Client: The target is a DUF523 domain-containing protein: MRIAVSACLIGENCKYSGGNNYSEKVIDYIKGNEVLPVCPEVLGGLPVPRESAEIVNGIVSHKDGTSVDKEFRKGAKKALETVKEQKIDLVILQSRSPSCGVNAIYDGSFSGKLISGKGVFADLLQKNGIKVIDVSDL

The starting antibody Fv is: VH: QITLKESGPTLVKPTQTLTLTCTFSGFSLSTPGVSISWIRQPPGKALEWLASINYLGGEANNPSLKSRLTVTKDTSKNQVVLTMTNMDPVDTATYYCARMVMKIGIRPGFDVWGQGTLVTVSS VL: DIQMTQSPSSLSTSVGDRVTITCRASQGIKKFLAWYQQKPGKAPKLLIYAADKLQSGVASRFSGSGSGTDFTFTISSLQPEDVATYFCQQTNNSPYTFGQGTKLEIK

In silico complex, binder last:
């Protein structure tokens, strides 16, 4: 299988904080497959570290109201192009992120409250008929 | 054979901008997991990581210096460039570029280093 | 930032002796820890990565252990060519931070 994964799940330090979301479960799941790491936020030109972001009324924004929506959507489009070019069979995404969340995202209040919804990249992948799973569902 | 080499000025006056180029061979910055970092070492002191750029084009910067640092790459020339503004005598150090190749499930350290270039900041 | 504290800061011992250097992280870094050797006027050389994995081409007398916050670097039998400064470094989170170094000398 050809599998794309959120890069932070395999140990890339691309989180907004400069850390990773390394997951042994993901490592075990992808063993023996061809793997494409993706980070839409980095592909969109966002630096590390960066301020955290949430989707606020459909616009990806920092807590202070600064929009990073263009960067998120640019990165998602670039990541989608690579996923199509590499003929990826499955995409595994980090939970809850405004880019990669599949089942739930933060509600835009910067209070830790979750709502049902998808990040920008997860939504784009599904609209293009690409199979996506949330890392929490492994 | 994998090599990295730092080039640029060895003497800079206070307030000037430093530009250093890392030229590398034997690998591609486009290869998944590859990154190039800039790391400095003041005489007799610990190493300090400054910034990196990776195969995705992602920049990472040391937050203590982020307003002063820009790192860019030219993949066709096998070059990574560090720009550091407003130099001060405390920035006198040997500047290295170094490679890290992130493997799935394994985060190695910096496996290949340039020889380093001493940059002196004085009036 | 994750602070890395090495102990001791310097060490003088004899050829053939076992050398132990410790490194403590200010917070958990899993096994994302590397050890380097640096000789005067030279760039650092990677010896150990992922806390306990020997870099290719490095002598088997060098080893590492630990996880979380406490890490140990060992030279099983000191050789004359091992005179150098040794650094730990965490790779768990940027900024990547180094220990202050341990200067190793032969009596």
């Amino acid at each position: 299988m050809r599998i794309a994964v959120s890069a932070c799940l395999i140990g890339e330090n691309c989180k907004y904080s400069g850390g990773n979301n390394y997951s042994e479960k993901v490592i075990d799941y992808i063993k023996g497959n061809e793997v494409l790491p993706v980070c839409p936020e980095v592909l969109g030109g966002l630096p590390v570290p960066r301020e955290s972001a949430e989707i606020v009324n459909g616009i990806v924004s920092h807590k202070d109201g600064t929009s990073v929506d263009k960067e998120f959507r640019k990165g998602a489009k670039k990541a989608l192009e690579t996923v199509k070019e590499q003929k990826i069979d499955l995409v595994i995404l980090q939970s809850r992120s405004p880019s990669c969340g599949v089942n739930a995202i933060y509600d835009g209040s910067f209070s830790g409250k979750l709502i049902s919804g998808k990040g920008v990249f997860a939504d784009l992948l599904q609209k293009n008929g690409i199979k996506v799973i949330d890392v929490s569902d492994l | 054979q994998i090599t990295l080499k730092e080039s640029g000025p060895t003497l800079v006056k206070p307030t000037q901008t430093l530009t250093l180029t890392c030229t590398f061979s034997g690998f591609s910055l486009s290869t998944p997991g590859v990154s190039i970092s800039w790391i400095r070492q003041p005489p007799g002191k610990a190493l300090e990581w400054l910034a990196s750029i990776n195969y995705l084009g992602g920049e990472a910067n040391n937050p203590s210096l982020k307003s002063r640092l820009t790192v860019t790459k030219d993949t066709s020339k096998n070059q990574v460039v560090l720009t550091m503004t407003n130099m001060d005598p405390v920035d006198t150090a040997t500047y290295y570029c170094a490679r890290m190749v992130m493997k799935i499930g394994i985060r190695p350290g910096f496996d290949v280093w340039g020889q380093g270039t001493l940059v002196t900041v004085s009036s | 930032d994750i602070q890395m504290t090495q102990s001791p800061s310097s060490l003088s011992t004899s050829v053939g002796d076992r050398v132990t250097i410790t490194c403590r992280a200010s917070q958990g870094i899993k096994k994302f820890l590397a050890w380097y050797q640096q000789k005067p006027g030279k760039a650092p050389k990677l010896l150990i990565y992922a806390a306990d994995k020997l870099q290719s081409g490095v002598a088997s007398r060098f080893s590492g252990s630990g996880s979380g916050t406490d890490f140990t670097f060992t030279i099983s039998s000191l050789q004359p060519e091992d005179v150098a400064t040794y650094f730990c470094q965490q790779t768990n989170n940027s900024p990547y931070t180094f220990g202050q170094g341990t200067k190793l000398e032969i009596k």

Numbering each chain sequentially, how does it sit?

Consultant: Every structure and outcome here is a computed prediction, not a laboratory measurement. In VH, CDR-H2 meets target E12 through Y55 and pairs backbones with target V48, while CDR-H3 covers target I10 to N13. In VL, CDR-L3 hydrogen-bonds to the target loop spanning N13 to N20, and F32 rests against target Y22.

Client: How would L to I at position 56 and G to L at position 105, both in VH, change the interaction?

Consultant: They would weaken it greatly, by prediction. Originally, VH L56 grazes the target around V42, and VH G105 lies near target I10, Y22 and I27. The variant has no reliable modelled placement, so contacts cannot explain the loss. The start remains our reference, the best design so far.

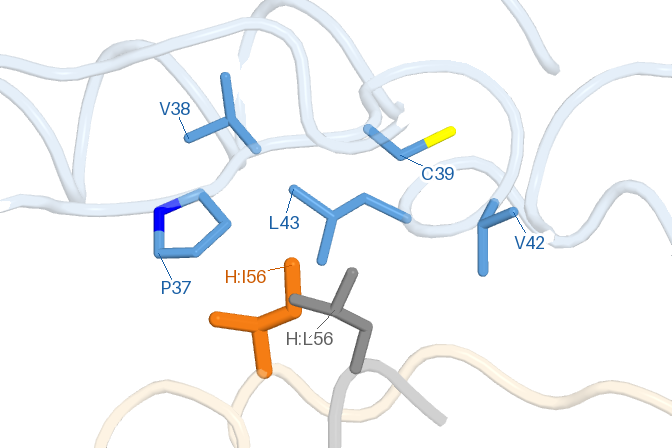
VH L to I at position 56 (old side chain gray, new orange), with target P37, C39, V42 and L43 in blue. In every panel, a dashed line is a polar contact in that particular model; the text goes by what most predictions agree on, which may be fewer bonds.

Client: Against the reference, does S to I at VL position 94 improve binding?

Consultant: Yes, predicted binding improves greatly. Isoleucine keeps serine's backbone hydrogen bond to target G18 and adds contact with target N13, G18 and V48, probably burying more nonpolar surface. This becomes the reference.

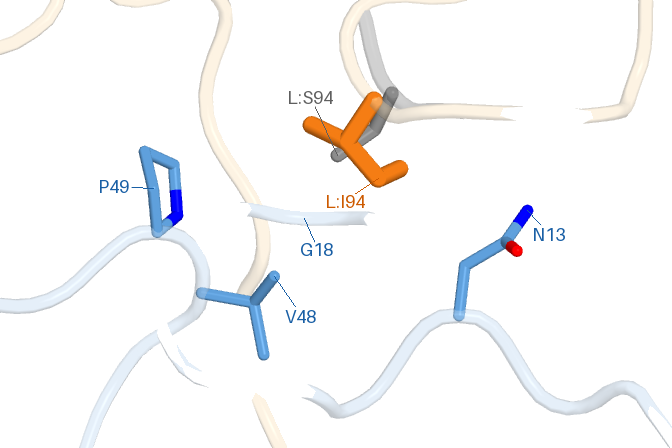
VL S to I at position 94, with target N13, G18 and V48.

Client: Suppose F to R at VL position 32 were introduced. What would happen?

Consultant: Binding is expected to weaken. The ring lies against target Y22, whereas arginine only skims it, and VL N92 loses its backbone bond to target N20. An aromatic partner seems to suit that tyrosine. The reference stands.

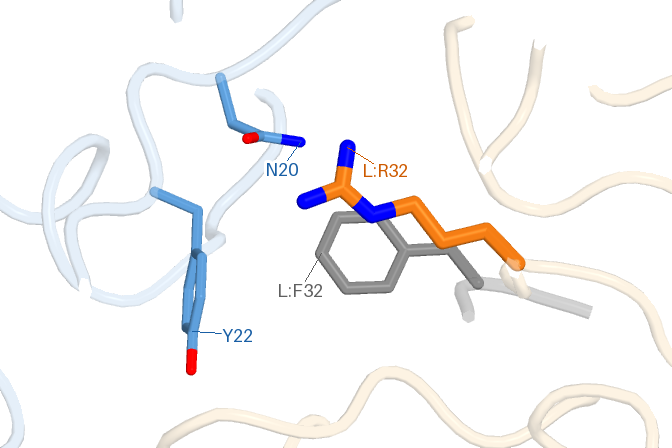
VL F to R at position 32, with target N20 and Y22.

Client: How would L to M at VH position 56 change the interaction?

Consultant: It would strengthen it, in the model. Leucine touches the target's helical V42 and L43; methionine also reaches target V38 and C39. Its longer, flexible chain plausibly fits this hydrophobic patch better, and it carries forward.

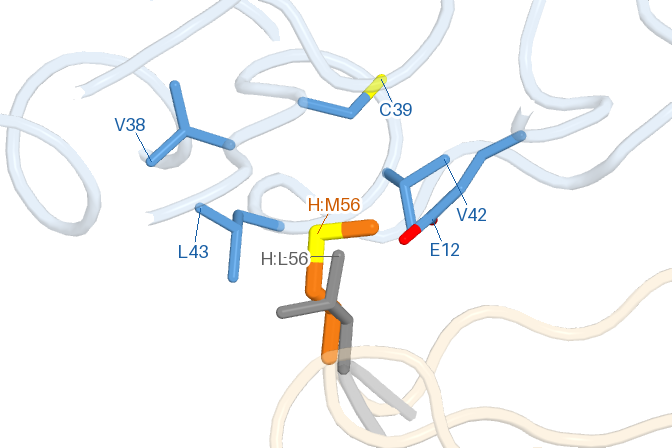
VH L to M at position 56, with target V38, C39, V42 and L43.

Client: Does Y to S at VH position 55 improve on that?

Consultant: No, predicted binding declines sharply. Tyrosine hydrogen-bonds to target E12 and leans on E12 and P37. Serine makes no lasting contact, and neighbouring VH M56 loses target V38 and C39. We keep tyrosine.

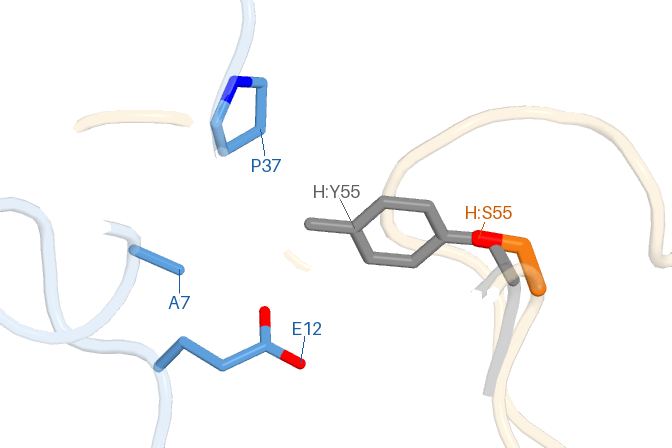
VH Y to S at position 55, with target A7, E12 and P37.

Client: Suppose VH took Y to Q at position 55 and A to L at position 60?

Consultant: Binding is predicted to weaken greatly, so neither stays. Glutamine also gives up tyrosine's contacts with target E12 and P37, while leucine meets target V48 as alanine does. The previous round suggests that losing tyrosine could suffice; leucine's own effect is unknown.

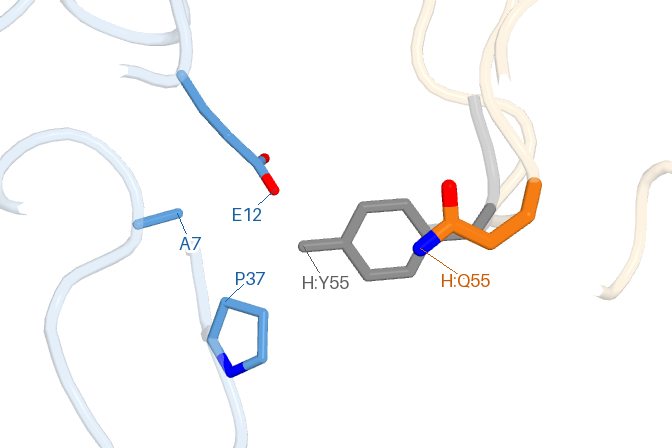
VH Y to Q at position 55, with target A7, E12 and P37.

Client: How would P to I at VH position 32 and T to S at VL position 91 change things?

Consultant: They would strengthen the modelled interaction, and both join the reference. Isoleucine touches target P37 as proline does, and serine keeps the backbone bond to target N13. VH Y55 and M56 actually lose target P37 and V38 respectively, so the contacts don't explain the gain.

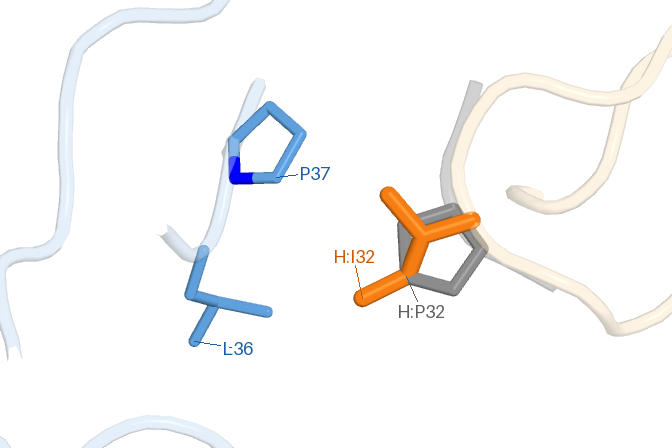
VH P to I at position 32, with target L36 and P37.

Client: Does the version with G to P at VH position 105 bind better?

Consultant: No, predicted binding is on a par. Either residue only brushes target Y22 and I27, and VL K30 loses contact with that tyrosine at no evident cost. Glycine stays.

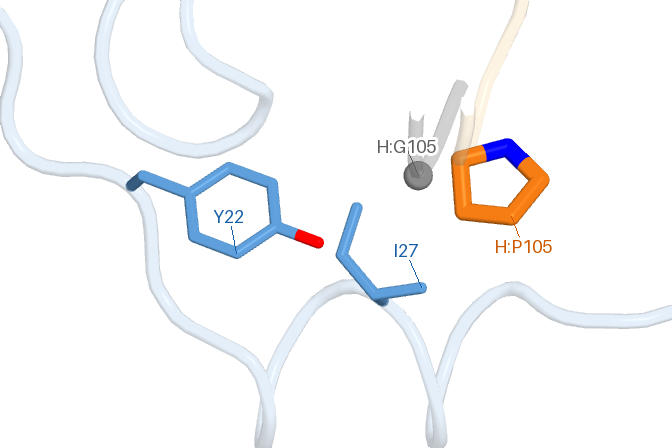
VH G to P at position 105, with target Y22 and I27.

Client: Suppose V to Y at position 101 and R to P at position 107 were introduced into VH?

Consultant: Binding is expected to improve, making this the reference. Arginine's hydrogen bond to the target G11 backbone disappears, and neither new residue holds a steady contact, though VH M56 regains target V38. A better-shaped CDR-H3 is one possible reason, but neither substitution can be credited alone.

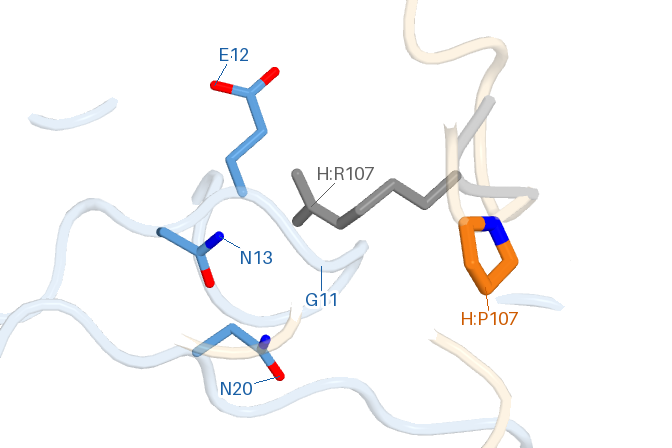
VH R to P at position 107, with target G11, E12 and N13.

Client: How would F to L at position 32 and S to Q at position 91, both in VL, affect the interaction?

Consultant: They would weaken it, by prediction, so the reference holds. Glutamine preserves the backbone bond to target N13, but leucine loses the ring's contacts with target G11 and Y22. VH G105 and VL K30 also let go of that tyrosine, and new CDR-L3 contacts apparently don't compensate.

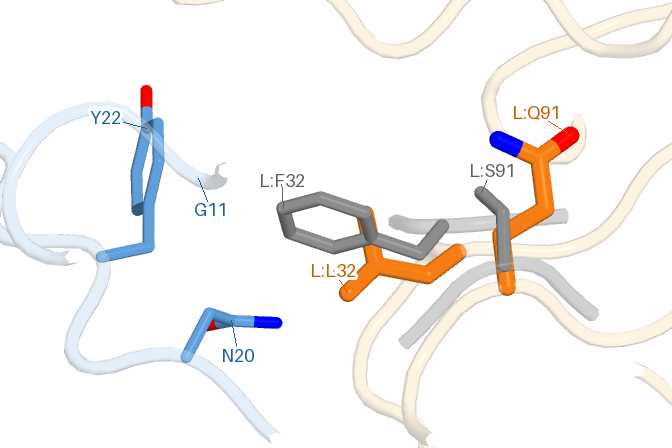
VL F to L at position 32 and S to Q at position 91, with target G11, N20 and Y22.

Client: Is binding improved by Y to G at VH position 55 with N to V at VL position 92?

Consultant: No, computed binding declines, and neither is kept. Glycine abandons target E12, and VH M56 loses much of its hydrophobic patch. Valine retains the backbone bond to target N20 but cannot make asparagine's side-chain bond. Either substitution may contribute.

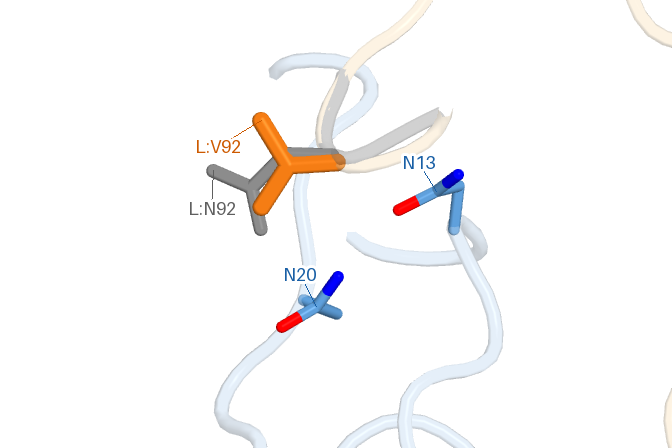
VL N to V at position 92, with target N13 and N20.

Client: What would happen with Y to N at position 55 and A to G at position 60 in VH?

Consultant: Modelled binding would weaken, leaving the reference unchanged. Asparagine is polar but seems too short to replace tyrosine at target E12. Glycine, lacking alanine's methyl group, keeps only faint contact with target V48.

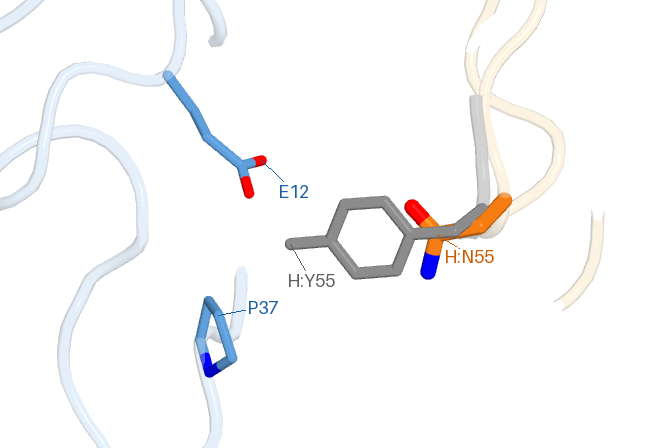
VH Y to N at position 55, with target E12 and P37.

Client: How would F to L at position 32 and Y to R at position 96 in VL change the interaction?

Consultant: They are predicted to weaken it, so both are dropped. Leucine again misses target G11 and Y22, while arginine fails to reproduce tyrosine's hydrogen bond to target N13. Their separate costs are unknown.

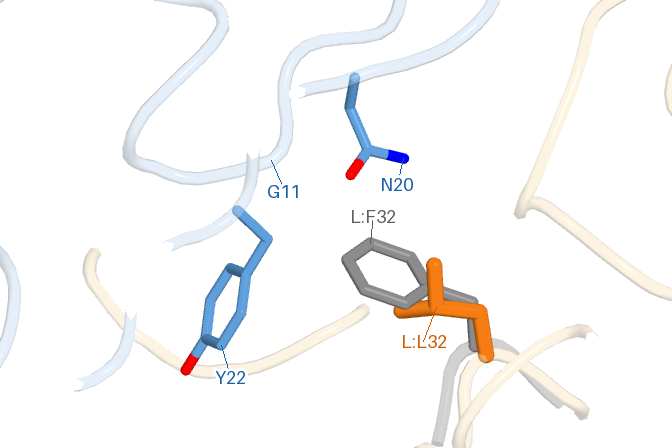
VL F to L at position 32, with target G11, N20 and Y22.

Client: Does G to L at VH position 105 with K to V at VL position 30 improve binding?

Consultant: No, predicted binding declines, and the reference stays. Leucine reaches target I27 and K31, but glycine's backbone bond to target Y22 goes. Valine loses lysine's hydrogen bond to target N20 and its contact with target Y22. The losses seemingly outweigh the added packing.

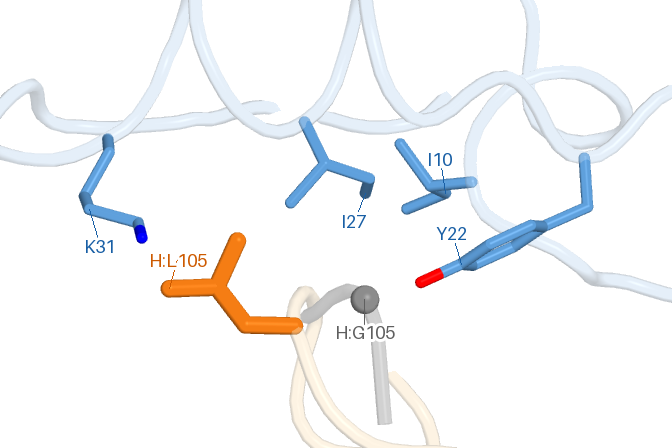
VH G to L at position 105, with target Y22, I27 and K31.

Client: Which design is best overall?

Consultant: The one carrying VH I32, M56, Y101 and P107 with VL S91 and I94, predicted to bind far better than the start: VH: QITLKESGPTLVKPTQTLTLTCTFSGFSLSTIGVSISWIRQPPGKALEWLASINYMGGEANNPSLKSRLTVTKDTSKNQVVLTMTNMDPVDTATYYCARMYMKIGIPPGFDVWGQGTLVTVSS VL: DIQMTQSPSSLSTSVGDRVTITCRASQGIKKFLAWYQQKPGKAPKLLIYAADKLQSGVASRFSGSGSGTDFTFTISSLQPEDVATYFCQQSNNIPYTFGQGTKLEIK

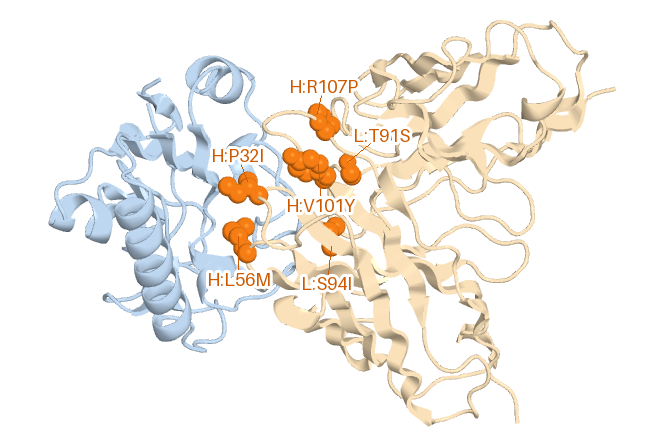
The final complex, target pale blue and binder pale orange, with side chains that differ from the start as orange spheres.

Client: What does this target want from a binder?

Consultant: The predictions favor hydrophobic reach at two sites: VL I94 against target G18 and V48, and VH M56 against target V38, C39, V42 and L43. They also favor aromatic rings, with VH Y55 bonding to target E12 and VL F32 meeting target Y22. Single substitutions support all four choices.

Less directly, they favor polar VL K30, N92 and Y96 bonding to target N20 and N13, and VH A60 beside the backbone pairing with target V48. VH I32 with VL S91, and VH Y101 with P107, are supported only as pairs. The predictions argue against shrinking VH Y55, removing the ring of VL F32, or trading hydrogen bonds around target N20 and Y22 for hydrophobic bulk.